A glutamate in a strongly acidic loop marks this site on a SnoaL-like domain-containing protein, where helices, loops and strands all meet an antibody Fv. Every effect on binding described here, like every structure, is computed by a predictive model and has not been measured.

The target sequence: MSDAIRQWMEKYITAWTTNKPEDIRALFTEDAVYATRPYDPDAWRGHEQIVERWLTAADEPDEWTFEWSPLGSDGDLHFVQGRTTYLGDRPSYENLWVVRLGPAGRATAFTEWFMERKA

The starting antibody: VH: QVQLQQSGSEMARPGASVKLPCKASGDPSVFRYIHWVKQRHGHGPEWIGNIITYSDVINYAEKFKNKVTLTVDRSSRTVYMHLSRLTSEDSAVYYCTRLPKYTPDDYWGQGTSLTVSS VL: DILMTQTPLSLPVSLGDQASISCRSSQNLPDYRGNIFFEWYLQRPGQSPKLLIYKASDRASGVPDRFSGSGSGTDFTLKISRVEAEDLGIYYCFQGTYFPLTFGGGTKLEIK

A model of the two together, with the target as the first chain:
Amino acid sequence: MSDAIRQWMEKYITAWTTNKPEDIRALFTEDAVYATRPYDPDAWRGHEQIVERWLTAADEPDEWTFEWSPLGSDGDLHFVQGRTTYLGDRPSYENLWVVRLGPAGRATAFTEWFMERKA
Amino acid sequence: QVQLQQSGSEMARPGASVKLPCKASGDPSVFRYIHWVKQRHGHGPEWIGNIITYSDVINYAEKFKNKVTLTVDRSSRTVYMHLSRLTSEDSAVYYCTRLPKYTPDDYWGQGTSLTVSS
Amino acid sequence: DILMTQTPLSLPVSLGDQASISCRSSQNLPDYRGNIFFEWYLQRPGQSPKLLIYKASDRASGVPDRFSGSGSGTDFTLKISRVEAEDLGIYYCFQGTYFPLTFGGGTKLEIK
């Protein structure tokens, strides 16, 4: 249970650091859905869109830190609480990530919930 | 101080290839993301693509994908733009640039003027 | 591809005039976090473009306060409160949110 989501989160942090398309694709099944909000009408669908949209918003490795812990799971559905801190003059966030893991530990669906951290 | 240095002018014949350098100096963060821009005389700038130099990730605008190849030499902090199968339509000024995102500063090379003529 | 449409294409002015340049994008420019990577550039003859405004409304380093940017969504405006000779040239809007990154067609600010 917790090992699969921990491995996935480590891969996510790797992809966030490297921004390599192969690292990004390794997180997701070929038909995966990456939503940036619940009920996202503009969710990213499949590897091509996910890689493209990830790269347009890519963070540099010195810009952020990320703390996280698992909140729980229900079968293949996992809930992760996080805190993203951006350095410099930009907002930081508290996160709830909802991850549905499929075969080989790749996400079939991923939804970011995030709230701007107030100073 | 000079942040991005390009060659001044290049000449080539149709069908040839050229390799245009963009050398970064100063703040290392400027070198992390290098964009290339084409500007034909009398026209507006056109984005060619970029390279994420620490991971060799490259993005091209579709119209340049079969014309341009970006490479990096990290030891010399230089990005190269390779143009192939040159035609007169490739005659332009080519800029390398570090575009702003969250900061008040942009950095542009002086531009390389490429002339392709028989 | 996001089309960036500038109006007017040419803007003749007298020194001291107020000038206003518009740019419309073919789709909304804020990213999913609300960041707007929209910029205004000035290009003088024979020179590289130079940043005036980033994040739609923030002045770049060293840019005088007579320049102001505004807008959100798809509609953006650059205003110059009192045109000076150094302000003449071609102005370009630019979006950096979605690949391929795109510039507007330009607005030439010139003397009447």
């Amino acid at each position: 249970m917790s090992d699969a989501i921990r491995q996935w989160m480590e891969k996510y942090i790797t992809a966030w650091t490297t921004n390599k398309p192969e690292d990004i694709r390794a997180l997701f099944t070929e038909d995966a859905v990456y939503a940036t909000r619940p009920y996202d009408p503009d969710a990213w669908r499949g590897h091509e869109q996910i890689v493209e949209r990830w790269l347009t918003a890519a963070d540099e490795p010195d810009e952020w830190t990320f703390e996280w812990s698992p909140l729980g799971s229900d079968g293949d559905l996992h809930f992760v609480q996080g805190r993203t801190t951006y350095l410099g003059d930009r907002p930081s966030y508290e996160n709830l990530w909802v991850v549905r893991l499929g075969p080989a530990g790749r996400a079939t669906a991923f939804t970011e919930w995030f709230m701007e951290r107030k100073a | 101080q000079v942040q991005l240095q390009q060659s001044g002018s290049e000449m080539a014949r149709p069908g040839a290839s050229v390799k245009l350098p963009c050398k970064a100096s100063g703040d290392p963060s400027v070198f992390r993301y290098i964009h290339w821009v084409k500007q034909r005389h009398g026209h507006g700038p056109e984005w060619i693509g970029n390279i994420i130099t620490y991971s060799d990730v490259i993005n091209y605008a579709e119209k340049f994908k079969n014309k341009v190849t970006l490479t990096v030499d990290r030891s010399s902090r230089t990005v190269y733009m390779h143009l192939s199968r040159l035609t007169s339509e490739d005659s332009a000024v080519y800029y390398c640039t570090r575009l702003p995102k969250y900061t008040p500063d942009d950095y542009w090379g002086q531009g390389t003027s490429l002339t392709v003529s028989s | 591809d996001i089309l960036m449409t500038q109006t007017p294409l040419s803007l003749p002015v007298s020194l001291g005039d107020q000038a206003s340049i518009s740019c419309r994008s073919s789709q909304n420019l804020p990213d999913y976090r609300g960041n707007i990577f929209f910029e205004w550039y000035l290009q003088r003859p024979g020179q590289s473009p130079k940043l005036l405004i980033y994040k739609a409304s923030d002045r770049a380093s060293g840019v005088p306060d007579r320049f102001s940017g505004s807008g959100s969504g798809t509609d953006f405006t650059l205003k110059i409160s009192r045109v000076e000779a150094e302000d003449l040239g071609i102005y370009y809007c630019f979006q950096g949110t979605y690949f391929p990154l795109t510039f507007g067609g330009g607005t030439k600010l010139e003397i009447k």

Numbering runs sequentially along each chain, not by an antibody scheme. Antibody residues are labelled heavy or light, and all others belong to the target. Each candidate is made from, and compared with, the template, meaning the best design so far.

The first candidate combines heavy Y33R, light R33K and light Y98T. Heavy Tyr33 rests on Glu60, and light Tyr98 grazes Arg53. Light Arg33 forms a salt bridge with Asp59, hydrogen-bonds to Tyr86 and lies against Tyr93 and Phe114, near the like charge of Arg90. Versus the template, this is probably an equally good binder. Heavy Arg33 pairs with Glu60 and bonds to the Ala58 backbone, light Lys33 keeps only the aromatic contacts, and light Thr98 has no steady partner. Gains and losses may cancel, and the template stays.

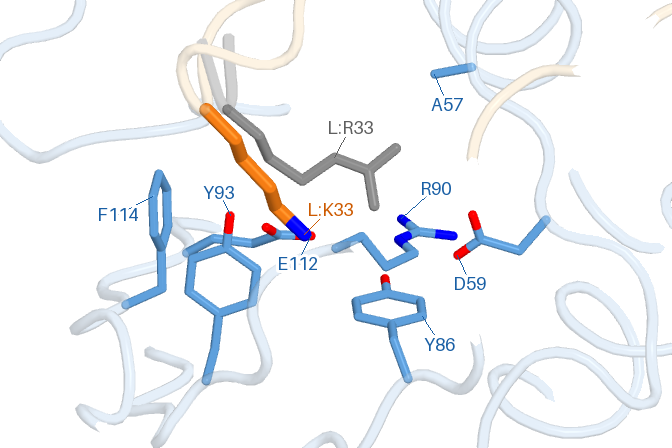
Light R33K near Asp59, Tyr86, Tyr93 and Phe114, with the old side chain gray, the new one orange and target residues blue. These views use one predicted model apiece and draw its polar contacts as dashes; the text follows the consensus of the predictions, so the two can differ.

Heavy K101T alters a CDR-H3 lysine that only brushes Thr56 and Ala58. In silico, affinity falls steeply relative to the template. No reliable pose emerges, and such faint contacts do not explain the loss. The lysine is kept.

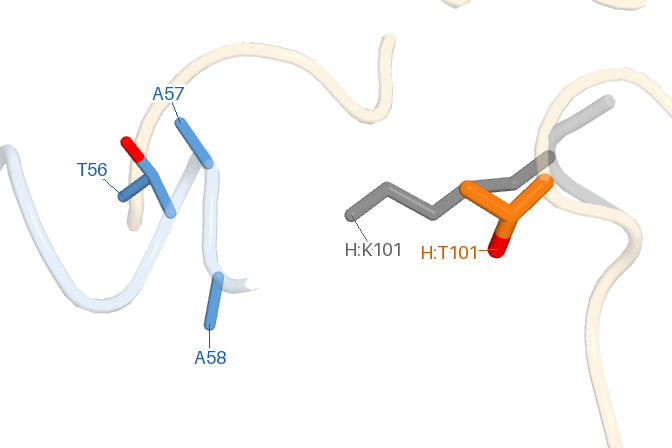
Heavy K101T, laid onto the earlier design's pose, beside Thr56, Ala57 and Ala58.

Light Y32K replaces a CDR-L1 ring lying against Thr36, Trp44 and Phe114. With this swap, binding is likely to be poorer. The lysine reaches Thr36 and Trp44 but not Phe114, while light Arg33 trades Asp59 for Glu112. A flexible, charged chain presumably covers this aromatic patch less well than a ring, so the tyrosine remains.

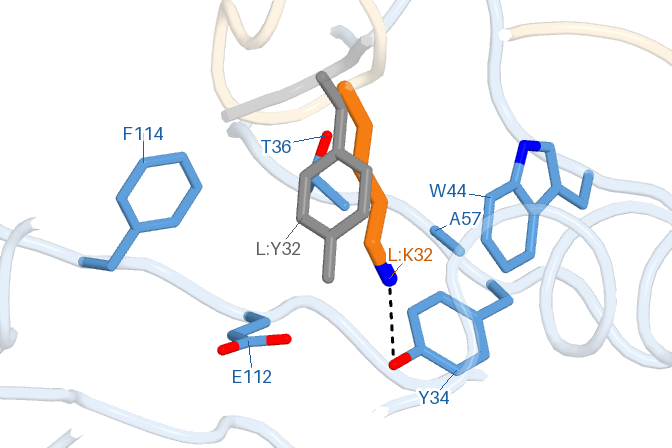
Light Y32K with Thr36, Trp44 and Phe114.

The next candidate pairs light R33Y, at the arginine between Asp59 and the aromatic residues, with light F99H, where phenylalanine covers Leu55 and Thr56. Together they are expected to weaken binding. Light Tyr33 contacts Thr36 and Phe114 and hydrogen-bonds to Glu112, but light His99 merely skims Thr56, and heavy Tyr102 loses its bond to Arg90. Uncovering Leu55 is a plausible cost, though the swaps are not separated. Neither is adopted.

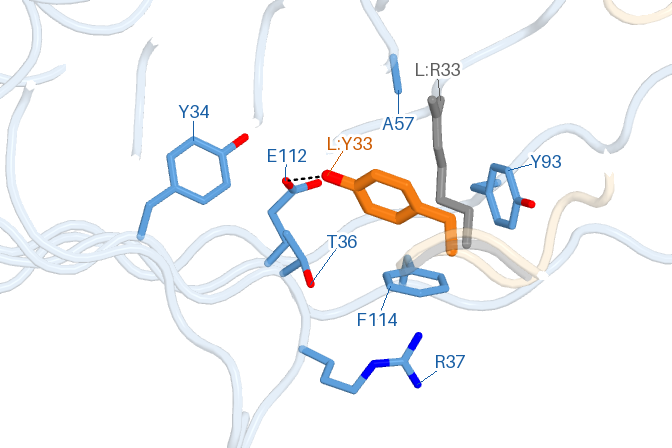
Light R33Y among Thr36, Glu112 and Phe114.

Heavy V57M, at a valine nestled against Lys20, Pro21 and Leu55, is tried with light R33K and light F99D, which replace the Asp59 partner and the ring over Leu55. Versus the template, this is probably a far weaker binder, and it is set aside. The model cannot place it with confidence. Putting a carboxylate beside a leucine, near so many acidic residues, is a reasonable suspect, but no single swap can be blamed.

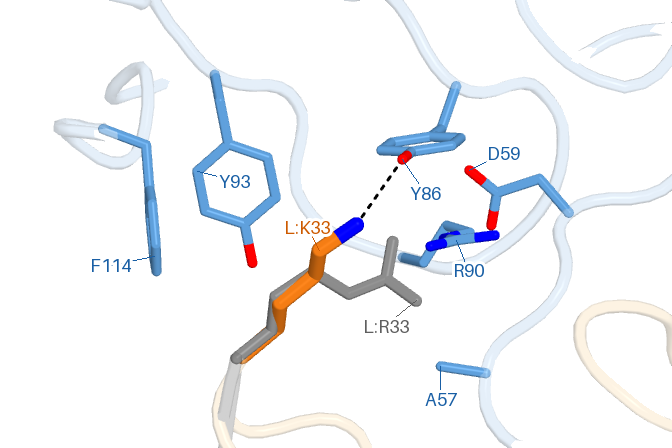
Light R33K with Asp59, Tyr86, Tyr93 and Phe114.

Heavy V57Y changes that same CDR-H2 valine beside Lys20, Pro21 and Leu55. Computed affinity improves, and this candidate becomes the template. The ring lies on Pro21 and Leu55, heavy Ile52 now meets Leu55, and heavy Ser55 shifts its backbone partner from Thr18 to Asn19. Better coverage of the nonpolar patch may outweigh the loss of light Arg33's bridge to Asp59.

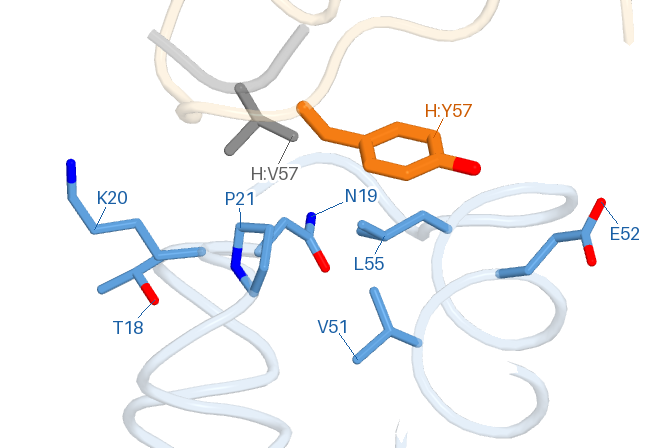
Heavy V57Y with Lys20, Pro21 and Leu55.

Heavy Y33N, light D31E and light T97D come together. Heavy Tyr33 here touches Glu60 and bonds to the Ala58 backbone, light Asp31 has no steady partner, and light Thr97 grazes Arg53 and Thr56. With these swaps, binding is likely to be better, and all three are carried forward. Light Asp97 forms a salt bridge with Arg53, and its backbone bonds to Arg53 and Thr56. Heavy Asn33 hardly reaches Glu60 and light Glu31 remains unengaged, while heavy Tyr102 gains Ala57 and light Pro30 gains Asp42. The new charge pair is an appealing explanation, but its share is not isolated.

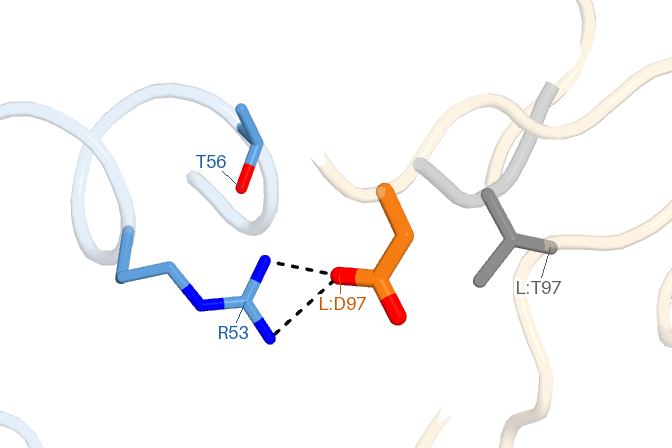
Light T97D with Arg53 and Thr56.

Light R33I replaces an arginine that now bonds to Tyr86 and Tyr93, pairs with Glu112 and leans on Phe114. The swap is expected to leave binding as is, so the template stands. Isoleucine simply sits against Tyr93 and Phe114, suggesting that nonpolar contact can substitute for the polar network.

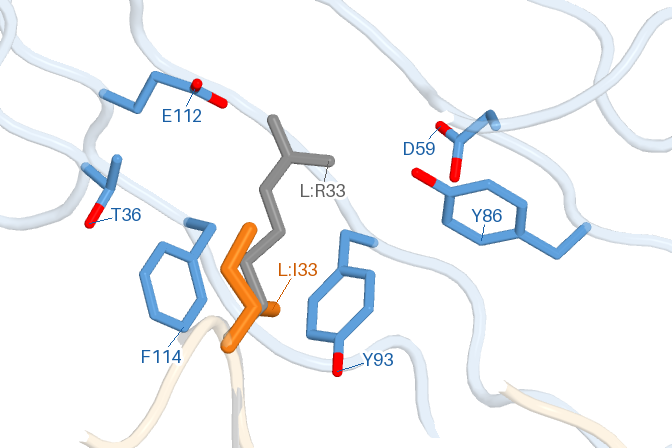
Light R33I with Tyr86, Tyr93, Glu112 and Phe114.

Light F37M exchanges a ring that rests on Ala57. Versus the template, this is probably the weaker binder. Methionine makes only glancing contact with Thr56 and Ala57, heavy Tyr102 no longer packs against Ala57, and light Pro30 leaves Asp42. The rigid phenylalanine, which is retained, may both cover the small alanine and brace neighbouring loops.

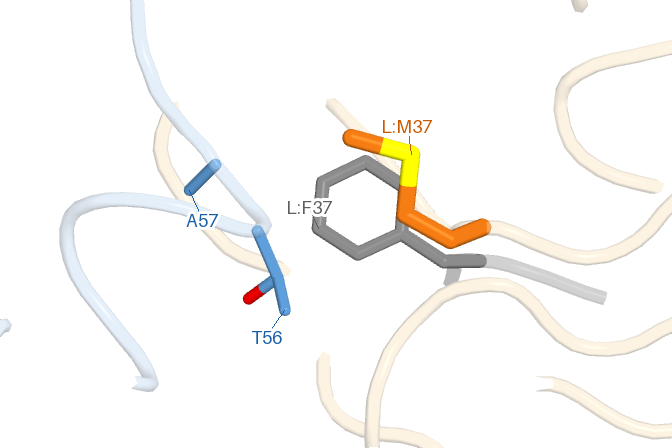
Light F37M beside Thr56 and Ala57.

Heavy P104R changes a CDR-H3 proline with no lasting target contact. In silico, affinity is on par with the template, which stays. The arginine finds Asp89, but a salt bridge at the rim may barely repay the cost of shedding water and ordering a long side chain.

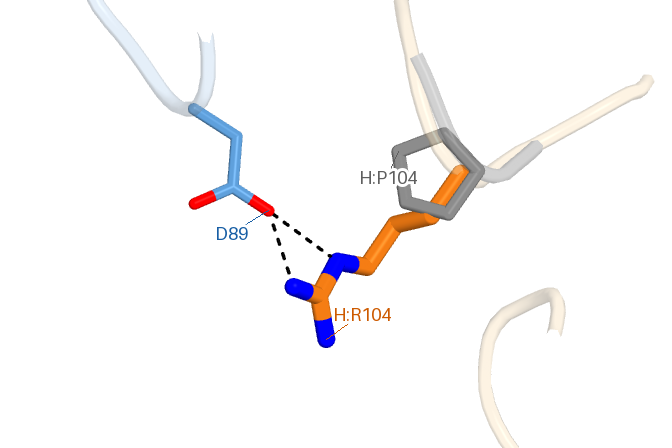
Heavy P104R with Asp89.

Light P30L and light D97L replace the proline on Asp42 and the aspartate engaging Arg53 and Thr56. If both are made, binding is likely to be comparable, and neither is taken up. Light Leu30 has no steady contact and light Leu97 just grazes Thr56, while light Arg33 regains Asp59 and heavy Tyr54 regains Thr18. The Arg53 bridge thus seems dispensable, perhaps because other contacts compensate.

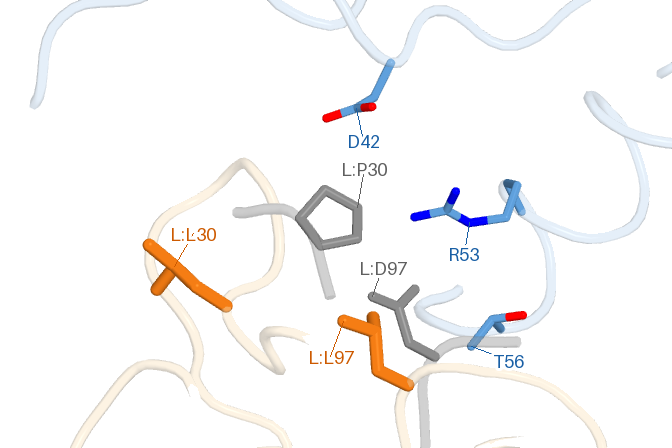
Light D97L and light P30L with Asp42, Arg53 and Thr56.

Light P30L is then tried alone, at the proline touching Asp42. It is expected to leave binding unchanged, and the template stands. This time the leucine rests on Asp42, so either nonpolar side chain appears adequate.

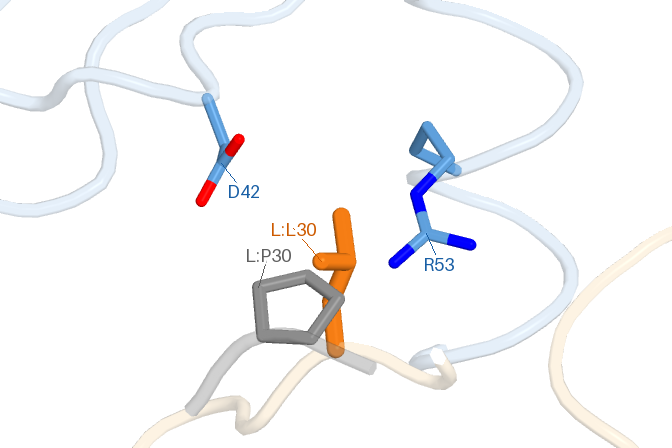
Light P30L near Asp42 and Arg53.

Heavy R98F removes a salt bridge to Glu60. Versus the template, this is probably an equally good binder, and it is not adopted. The phenylalanine has no steady partner, but heavy Tyr54 now touches and hydrogen-bonds to Glu60, possibly making up the loss.

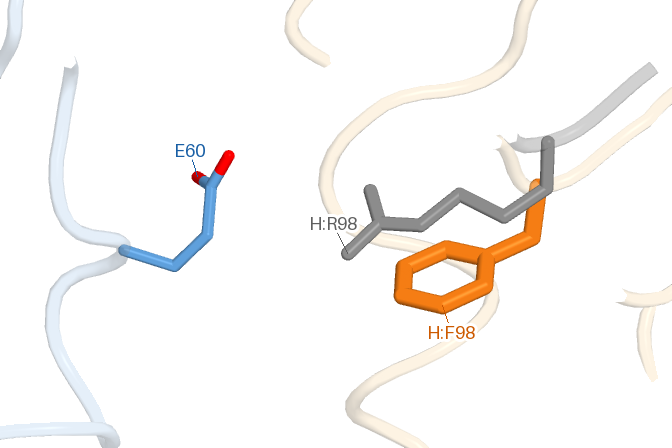
Heavy R98F with Glu60.

Heavy I52R, at an isoleucine now barely reaching Leu55, is combined with heavy Y57V, which reverts the ring on Pro21 and Leu55. Computed affinity rises, giving a new template. Heavy Arg52 bonds to the Leu55 backbone and takes over the Glu60 salt bridge from heavy Arg98. Heavy Asn33 and heavy Tyr54 also bond to Glu60, and heavy Val57 again meets Lys20, Pro21 and Leu55. Surrounding the carboxylate with donors probably helps. Since tyrosine was favoured earlier, the valine may mainly make room for the arginine, though the pair is not separated.

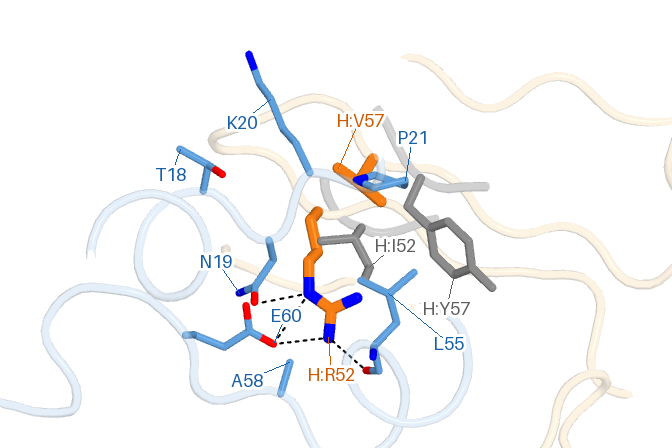
Heavy Y57V and heavy I52R with Lys20, Pro21, Leu55 and Glu60.

Light R33Y is tried alone, replacing the arginine that bonds to Tyr86, pairs with Glu112 and lies on Tyr93 and Phe114. Binding is likely to be comparable, so the arginine stays. Tyrosine keeps the aromatic contacts and hydrogen-bonds to Glu112. This tolerance hints that light F99H caused the earlier pair's decline, although the template has since changed.

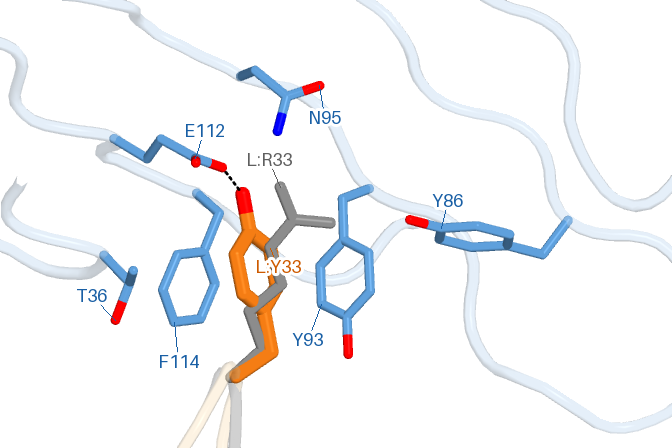
Light R33Y with Tyr93, Glu112 and Phe114.

The best design carries heavy Y33N and I52R with light D31E and T97D. It has a confidently modelled interface and is predicted to bind far better than the starting antibody.

Its sequence: VH: QVQLQQSGSEMARPGASVKLPCKASGDPSVFRNIHWVKQRHGHGPEWIGNIRTYSDVINYAEKFKNKVTLTVDRSSRTVYMHLSRLTSEDSAVYYCTRLPKYTPDDYWGQGTSLTVSS VL: DILMTQTPLSLPVSLGDQASISCRSSQNLPEYRGNIFFEWYLQRPGQSPKLLIYKASDRASGVPDRFSGSGSGTDFTLKISRVEAEDLGIYYCFQGDYFPLTFGGGTKLEIK

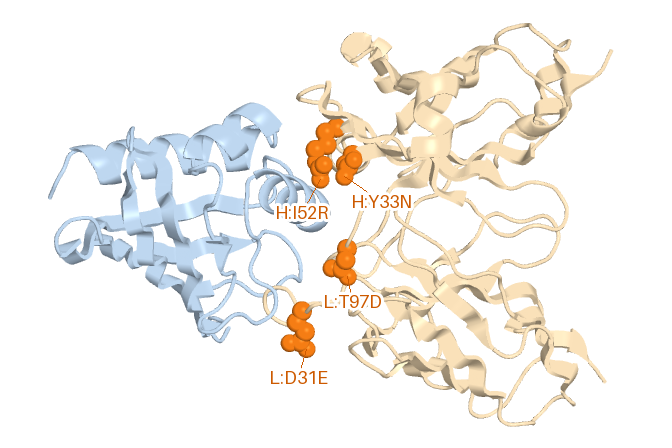
The whole final complex, target pale blue and antibody pale orange, with side chains that differ from the start as orange spheres.

For this target, the predictions favour a cluster of donors around Glu60, supplied by heavy Arg52, Asn33 and Tyr54, with heavy Arg32 pairing with nearby Asp62. They also favour nonpolar cover: valine or tyrosine at heavy 57 over Pro21 and Leu55, depending on its neighbours, and aromatic rings at light 32 against Trp44, light 37 against Ala57 and, less certainly, light 99 against Leu55 and Thr56. Light 33 needs bulk against Tyr93 and Phe114, apparently more than charge. Light Asp97 complements Arg53 but seems replaceable, and an extra salt bridge to Asp89 brings no predicted gain. The models argue against trading those rings for flexible or polar side chains, and against replacing heavy Lys101 with threonine, however slight the lysine's contacts look.